Antibody Fv designs against Oar protein

The binder, an antibody Fv, covered a surface of Oar protein from Rhodanobacteraceae made up of several strands and their adjoining loops. This surface is rich in lysine and arginine, with phenylalanines and glycines among them. All structures and outcomes here were computed, and none was measured by experiment.

Target, possibly one domain of the protein: MAGSTAAHAQATAGSIFGKAPVGATVSAHNTTGAQRHVSVDAKGRYTIGALPVGIYTVELELDGHVVSQKNGVQIIVGRGFKLDFDCANDQCKGPSNG

Starting design: VH: QVQLVQSGAEVKKPGASVKVSCKASGYTFTDYLIQWVRQAPGQGLEWMGEIDPDTGKPEYTENFKDRVTMTRDTSTSTVYMELSSLRSEDTAVYYCARSSWFTDNYGEGGVWGQGTLVTVSS VL: DIQMTQSPSSLSASVGDRVTITCGASENLENYVNWYQQKPGKAPKLLIYGANKLKDGVPSRFSGSGSGTDFTLTISSLQPEDFATYYCQNDLVKPYTFGQGTKVEIK

Here is the predicted structure of the unmutated complex.
């Protein structure tokens, strides 16, 4: 649902996008309670659009369980922030899981 | 052989619109994003935005969002960039390019069209 | 927007010289930096992606290094065909901004 074709007018703030395992859900929530999630498409890609300005935690969910996350993702107007989730050898990592 | 071939040079007056085409061949058109980059004479490169040819969803920079429209036609494997309300500072070479998809490598990026010169003068 | 600042703006060097161009980013880009070569009248050509990965078909005298905010393109032994302008590009955060360019002239 996020990243609709109504993006002819740009989303109100920003987006988070990248690669993730097919079948996963990627969610983003901020400290004020805004939350969005999207399903990873058949090509292993996702985009969470129309994110209000704020600082987000982004979580990768597989089979109903969070298996990776990244904290502190700052969204400002016009920013598209790339986050790739790579799952190999039964482990998942994002760009900075610490 | 992977190619992006762009439409020919255009001369426009201020206030007009221009629509540049970029025809892809040699690969599965819907598998790669297409970005647009422009270069004013003697200047550097400016990223304008991109389009996902699979969904038709574009993304534009703030500088261009009110004047640019990116579209595609999957039946002809062609993307289009239309820039409206042209000004003299829009005089530039406009390039289409396959996007460097998520830092991936093998030729996902690095394929550019030949460029289309758009000259805006009164 | 991420600012990409190249140094130097231009340089002159002889065939066989080692040439180093730097690129500073206004935010941490990890390794998400591309380098391009552009010759007059031509489209840019991708040389390096992911900060240090050589694009297929690019001569091995080109190399990239760095991470975070400081990145370097090196030409180990400059050739006559390397006369061009070189650009770095942020590949992490849209908009994918470019550096202002470094013009390399052969003496």
């Amino acid at each position: 649902m996020a990243g609709s074709t109504a993006a002819h007018a740009q989303a109100t703030a920003g987006s988070i996008f990248g690669k993730a395992p097919v079948g996963a859900t990627v969610s983003a929530h901020n400290t004020t309670g805004a939350q969005r999630h999207v399903s990873v498409d058949a090509k292993g890609r996702y985009t969470i659009g129309a994110l209000p300005v704020g600082i987000y935690t982004v979580e990768l969910e597989l089979d109903g369980h969070v298996v990776s996350q990244k904290n502190g993702v700052q969204i400002i107007v016009g920013r598209g922030f790339k986050l790739d989730f790579d799952c190999a050898n039964d482990q998942c990592k994002g760009p900075s899981n610490g | 052989q992977v190619q992006l071939v762009q439409s020919g040079a255009e001369v426009k007056k201020p206030g007009a619109s221009v629509k540049v085409s970029c025809k892809a061949s040699g690969y599965t058109f819907t598998d790669y994003l297409i970005q647009w980059v422009r270069q004013a004479p003697g200047q550097g490169l400016e990223w304008m935005g991109e389009i996902d040819p699979d969904t038709g969803k574009p993304e534009y920079t703030e500088n261009f969002k009110d004047r640019v429209t990116m579209t595609r036609d999957t039946s002809t494997s062609t993307v289009y960039m239309e820039l409206s309300s042209l000004r003299s500072e829009d005089t530039a070479v406009y390039y289409c390019a396959r996007s460097s998809w998520f830092t991936d490598n093998y030729g996902e990026g690095g394929v550019w069209g030949q460029g289309t010169l758009v000259t805006v003068s009164s | 927007d991420i600012q990409m600042t190249q140094s130097p703006s231009s340089l002159s060097a002889s065939v066989g010289d080692r040439v180093t161009i730097t690129c500073g980013a206004s935010e941490n880009l990890e390794n998400y930096v591309n380098w391009y070569q552009q010759k007059p009248g031509k489209a840019p050509k991708l040389l390096i992606y992911g900060a240090n990965k050589l694009k297929d078909g690019v001569p091995s005298r080109f190399s990239g290094s760095g991470s975070g905010t400081d990145f370097t393109l090196t030409i180990s032994s400059l050739q006559p065909e390397d006369f061009a302008t070189y650009y770095c590009q942020n590949d992490l955060v849209k908009p994918y901004t470019f550096g202002q360019g470094t013009k390399v002239e052969i003496k």

Binder residues are marked heavy or light and numbered sequentially along each chain, with no antibody numbering scheme. Unmarked residues belong to the target.

At the start, heavy CDR-H1 and CDR-H2 faced K43 and R45, while CDR-H3 reached F17, K19 and R45. Light CDR-L3 ran along R79 through K82, flanked by CDR-L1. Each design was made from the current lead, initially the starting design, and compared with it.

1. Heavy E108->D + light V93->I gave a better predicted binder, which became the current lead. Heavy position 108, in CDR-H3, stayed clear of the target with either acid. Light I93, in CDR-L3, rested against R79 and F81 as valine had, and its extra carbon may have filled that space better, though the mutations were not separated. Light Y32 lost its hydrogen bond to D84.

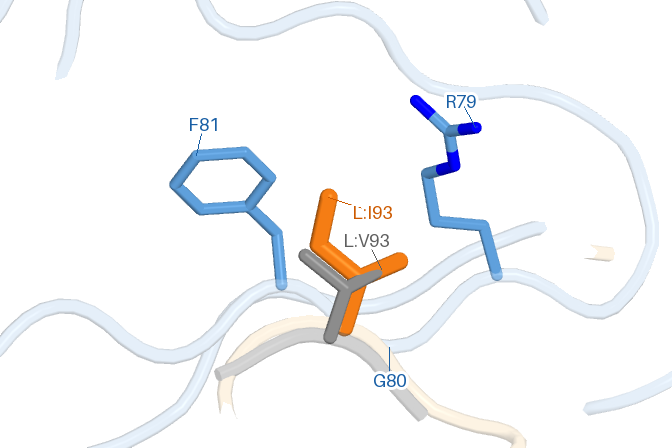
Light V93->I beside R79, G80 and F81, with the old side chain gray, the new one orange and target residues blue. In every panel, a dashed line is a polar contact in that particular model; the text goes by what most predictions agree on, which may be fewer bonds.

2. Heavy T103->E + light D91->F was predicted to be neutral, and the lead stood. Heavy position 103, in CDR-H3, lost a backbone hydrogen bond to K19. Light F91, in CDR-L3, gave up the aspartate's salt bridge to K82 but kept the backbone hydrogen bond. Heavy D54 also lost its bridge to R45. New hydrogen bonds, from heavy W101 to the G18 backbone and light Y32 to D84, may have offset these losses.

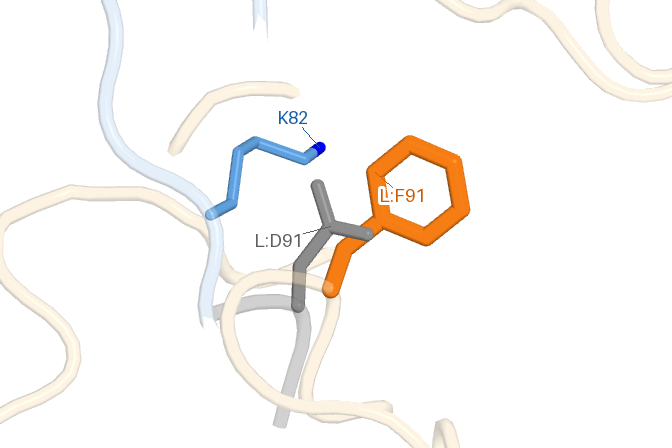
Light D91->F next to K82.

3. Heavy F102->A + light K94->E was predicted to be strongly deleterious, and no reliable complex emerged. In the lead, heavy F102 in CDR-H3 lay against R45. Light K94 in CDR-L3 leaned on F17 and G80 and formed a main-chain hydrogen bond with G80. Alanine removes the ring, while glutamate shortens the aliphatic stem and reverses the charge, so either could have been responsible.

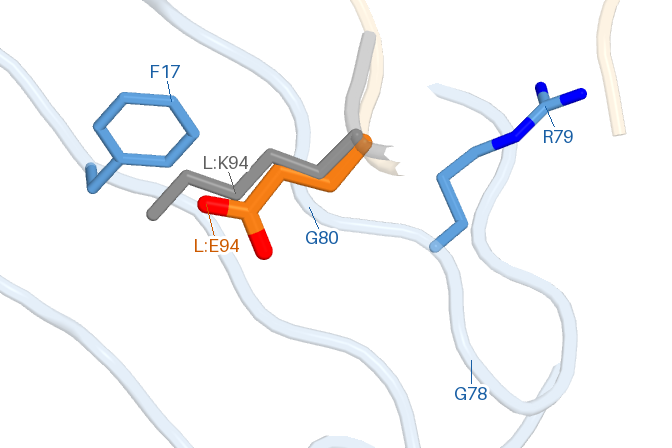
Light K94->E laid onto the lead's pose, near F17, G78, R79 and G80.

4. Heavy S99->H + heavy D104->E, both in CDR-H3, was predicted to be beneficial and became the current lead. Neither residue at heavy position 99 held a lasting contact with the target. Heavy E104 kept the salt bridge to K19 with a longer side chain. The binder settled into a different position, adding hydrogen bonds from heavy W101 to the G18 backbone and heavy Y106 to K82. These plausibly helped, but either mutation could have brought them about.

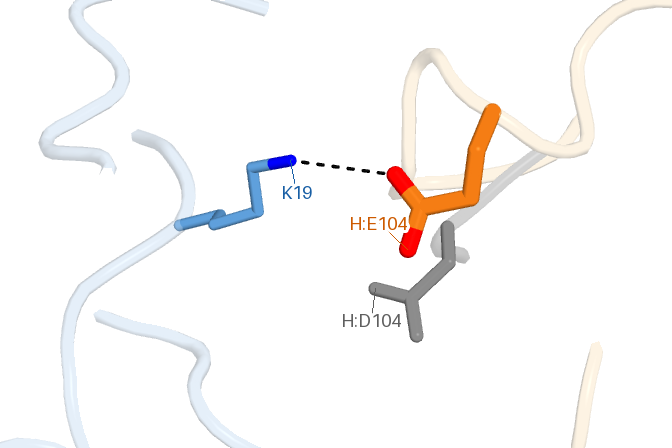
Heavy D104->E next to K19.

5. Light I93->K + light Y96->V made a far poorer predicted binder, which could not be placed with confidence. Light I93 had nestled against R79 and F81, and light Y96, also in CDR-L3, had grazed F17 and K82. A lysine beside R79 may have been repelled, and the small valine may have left the loop less supported.

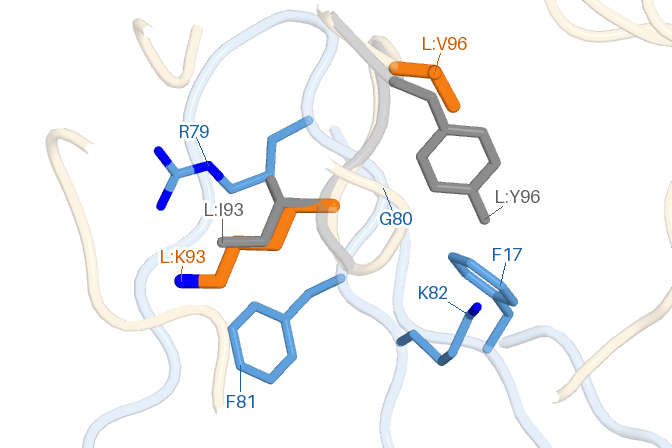
Light I93->K + light Y96->V laid onto the lead's pose, near F17, R79, G80, F81 and K82.

6. For heavy T55->Y + light K94->E, the prediction was strongly deleterious, with no dependable binding geometry. Heavy T55, in CDR-H2, had only brushed R45, and tyrosine added bulk there. Light K94 had lain over F17 and G80. Its mutation to glutamate was shared with design 3, casting suspicion on it despite the target's positive charge, although it was never tested alone.

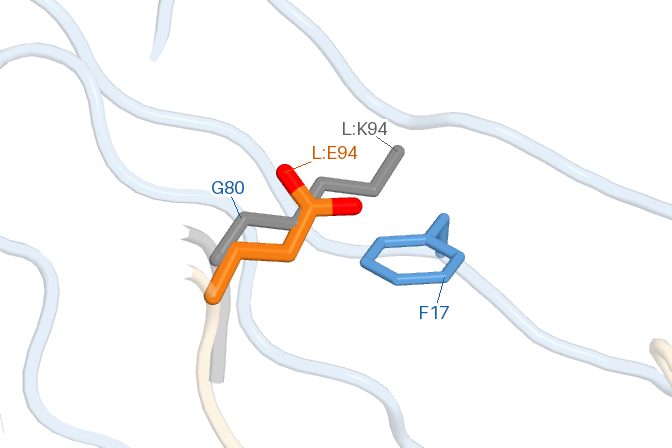
Light K94->E beside F17 and G80.

7. Heavy F102->Y + light E30->I was a much poorer predicted binder, and its placement was uncertain. Heavy F102 had sat against K19 and R45, where an added hydroxyl might fit badly. Light E30, in CDR-L1, had hydrogen-bonded to the target's S96, which an isoleucine side chain cannot do. The share of each mutation remained unknown.

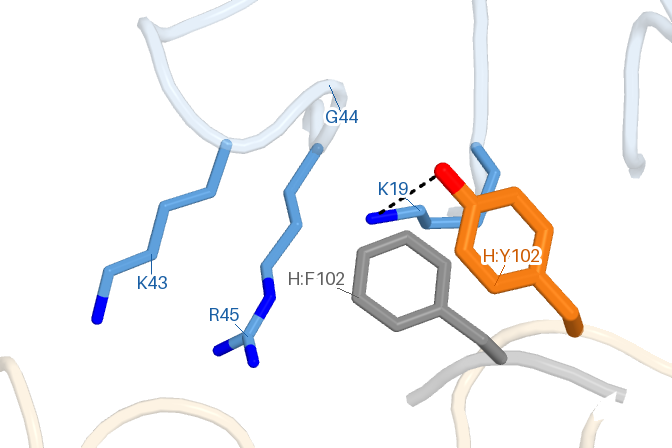
Heavy F102->Y among K19, K43, G44 and R45.

8. Light K94->Y + light Y96->F was predicted to be deleterious. Light Y94 retained the packing against F17 and G80 and the main-chain bond to G80. Light F96 skimmed F17 and K82 just as tyrosine had. The contacts therefore did not explain the decline.

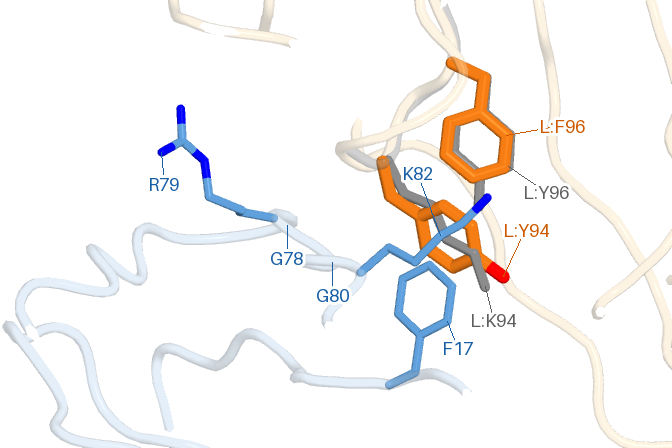
Light K94->Y + light Y96->F with F17, G78, R79, G80 and K82.

9. Heavy D52->Q + heavy T103->A produced a better predicted binder and became the current lead. In CDR-H2, heavy position 52 exchanged a salt bridge with R45 for a glancing contact. Heavy T103 had lightly met K19 and D84, whereas alanine only brushed D84. The contacts offered no clear reason for the gain, but showed that this salt bridge was dispensable in this combination.

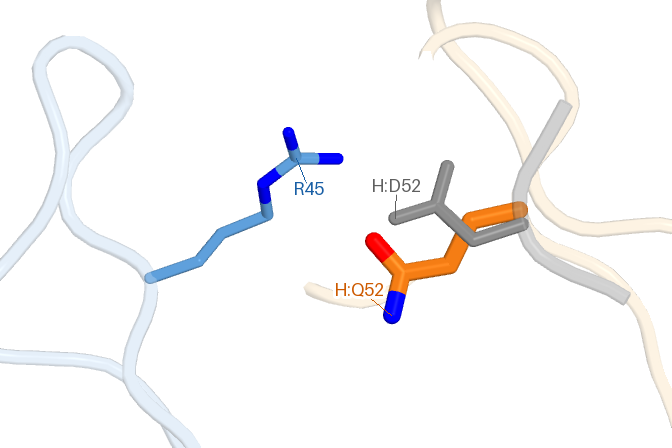
Heavy D52->Q next to R45.

10. Heavy E104->K + light K94->I was predicted to be highly deleterious and yielded no trustworthy complex. Heavy E104 had paired with K19, so lysine put like charges together, a likely penalty. Light I94 placed a shorter, branched side chain where lysine had stretched over F17 and G80, and may also have contributed.

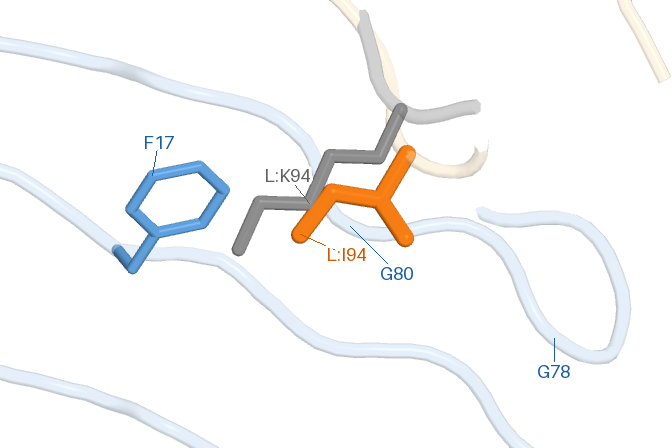
Light K94->I near F17, G78 and G80.

11. Heavy E59->D + heavy E104->V gave a far poorer predicted binder. Heavy position 59, in CDR-H2, lost only a faint contact with S15. Heavy V104 lost the salt bridge to K19 and formed nothing in its place. Together with design 10, this suggested that the acid facing K19 mattered.

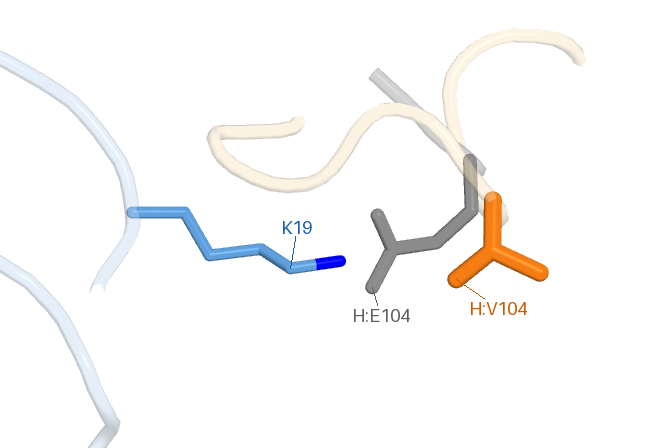
Heavy E104->V next to K19.

12. Light L92->Y + light I93->V had a strongly deleterious predicted effect. Light L92, in CDR-L3, had packed against K82 and shared a main-chain hydrogen bond with it. Tyrosine lay against F81 and K82 but lost that bond, while light V93 kept R79 and lost F81. The bulky ring may have pushed the loop out of register with the target strand.

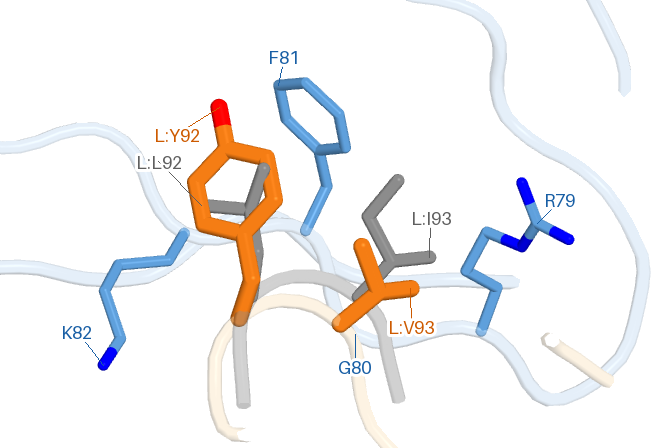
Light L92->Y + light I93->V along R79, G80, F81 and K82.

13. With heavy Y106->E + light I93->V, the design was a much poorer predicted binder. Heavy position 106, in CDR-H3, lost its hydrogen bond to K82, and glutamate formed no salt bridge instead. Light V93 still met R79 and F81, but heavy framework residue E62 left V77 and G78. Heavy D31 gained a bridge to K43, light D91 gained one to K82, and heavy F102 reached G44, all without apparently compensating.

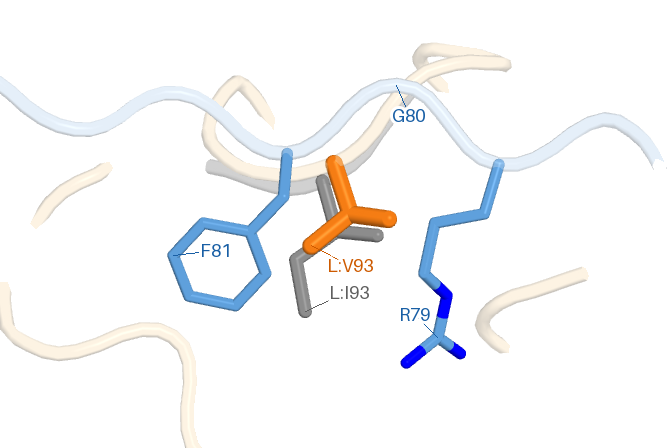
Light I93->V beside R79, G80 and F81.

14. Heavy T30->D + heavy K57->H came out neutral in the prediction and was not kept. Heavy position 30, in CDR-H1, remained at the fringe of K43, with no salt bridge from the new acid. Heavy position 57, in CDR-H2, lost a marginal contact with T47. Both seemed too peripheral to matter much.

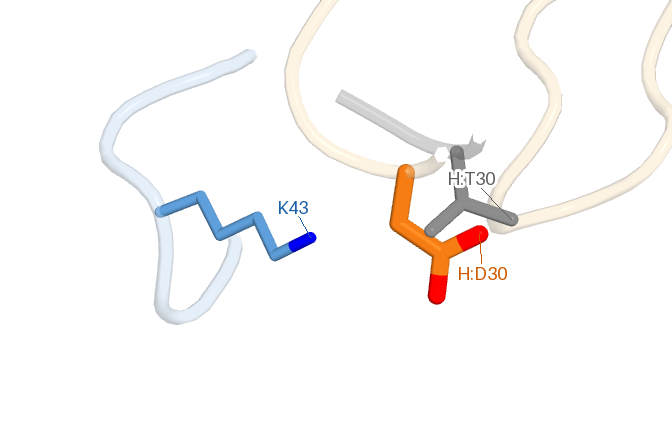
Heavy T30->D next to K43.

15. Heavy A103->F + light Y96->R was predicted to be markedly deleterious. Heavy F103 merely brushed D84, as alanine had, and light R96 still grazed F17 but no longer K82. Heavy Y106 and light D91 lost their hydrogen bonds to K82, although heavy W101 gained a backbone bond to it. Added bulk or the arginine's positive charge may have disturbed the arrangement around that lysine.

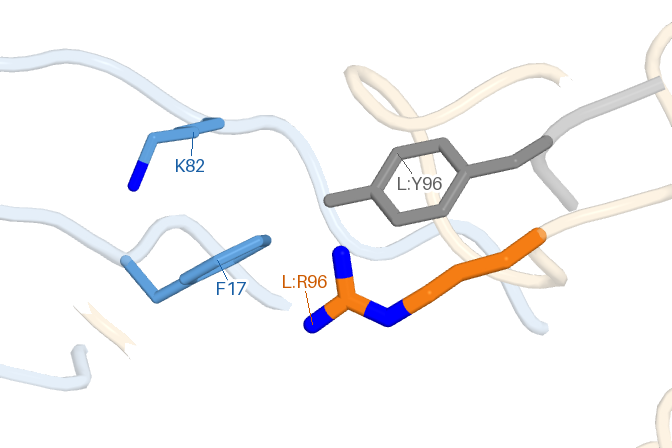
Light Y96->R near F17 and K82.

16. Light D91->W + light L92->D resulted in a far poorer predicted binder with no well-defined position on the target. Both original residues had made backbone hydrogen bonds to K82, and light L92 had also packed against it. Since design 2 tolerated phenylalanine at light position 91, the loss of leucine or the greater size of tryptophan seemed a likelier cause than the loss of the acid.

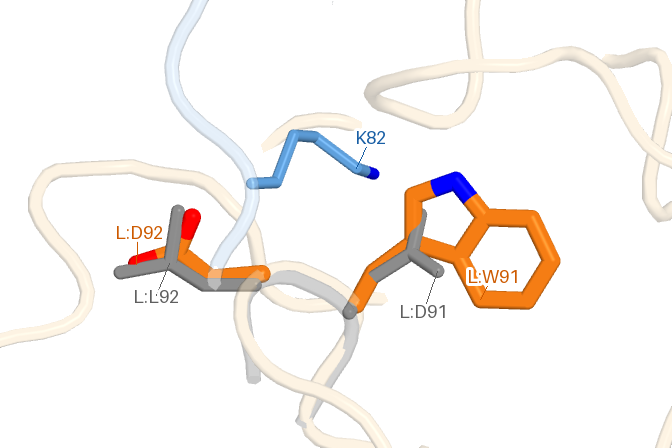
Light D91->W + light L92->D laid onto the lead's pose, next to K82.

Design 9 was the best overall, a far better predicted binder than the start, with a confidently modelled interface. It carried heavy D52->Q + heavy S99->H + heavy T103->A + heavy D104->E + heavy E108->D + light V93->I.

Final design: VH: QVQLVQSGAEVKKPGASVKVSCKASGYTFTDYLIQWVRQAPGQGLEWMGEIQPDTGKPEYTENFKDRVTMTRDTSTSTVYMELSSLRSEDTAVYYCARHSWFAENYGDGGVWGQGTLVTVSS VL: DIQMTQSPSSLSASVGDRVTITCGASENLENYVNWYQQKPGKAPKLLIYGANKLKDGVPSRFSGSGSGTDFTLTISSLQPEDFATYYCQNDLIKPYTFGQGTKVEIK

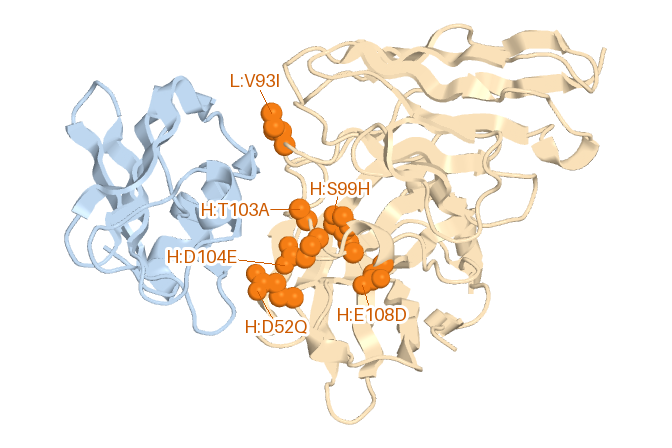
The whole final complex, with the target pale blue, the binder pale orange and side chains that differ from the start as orange spheres.

The predictions favored a binder that followed the target's G80 to K82 stretch with CDR-L3, using backbone hydrogen bonds from light D91, L92 and K94. The preferred side chains were leucine at light 92 against K82, isoleucine at light 93 against R79 and F81, lysine at light 94 over F17, and tyrosine at light 96. In CDR-H3, they favored an acid at heavy 104 for K19, aromatic heavy W101 and F102 over F17, K19 and R45, and heavy Y106 hydrogen-bonded to K82. Heavy D54 paired with K43 and R45, and light E27 with R79, though neither was varied.

Because mutations came in pairs, these preferences remain inferences. The predictions argued against replacing light L92, K94 or Y96, altering heavy F102, removing the acid facing K19, or adding positive charge near R79 and K82. They also gave no support to adding acids indiscriminately: on this basic surface, the favored designs combined well-placed salt bridges with close packing and main-chain pairing.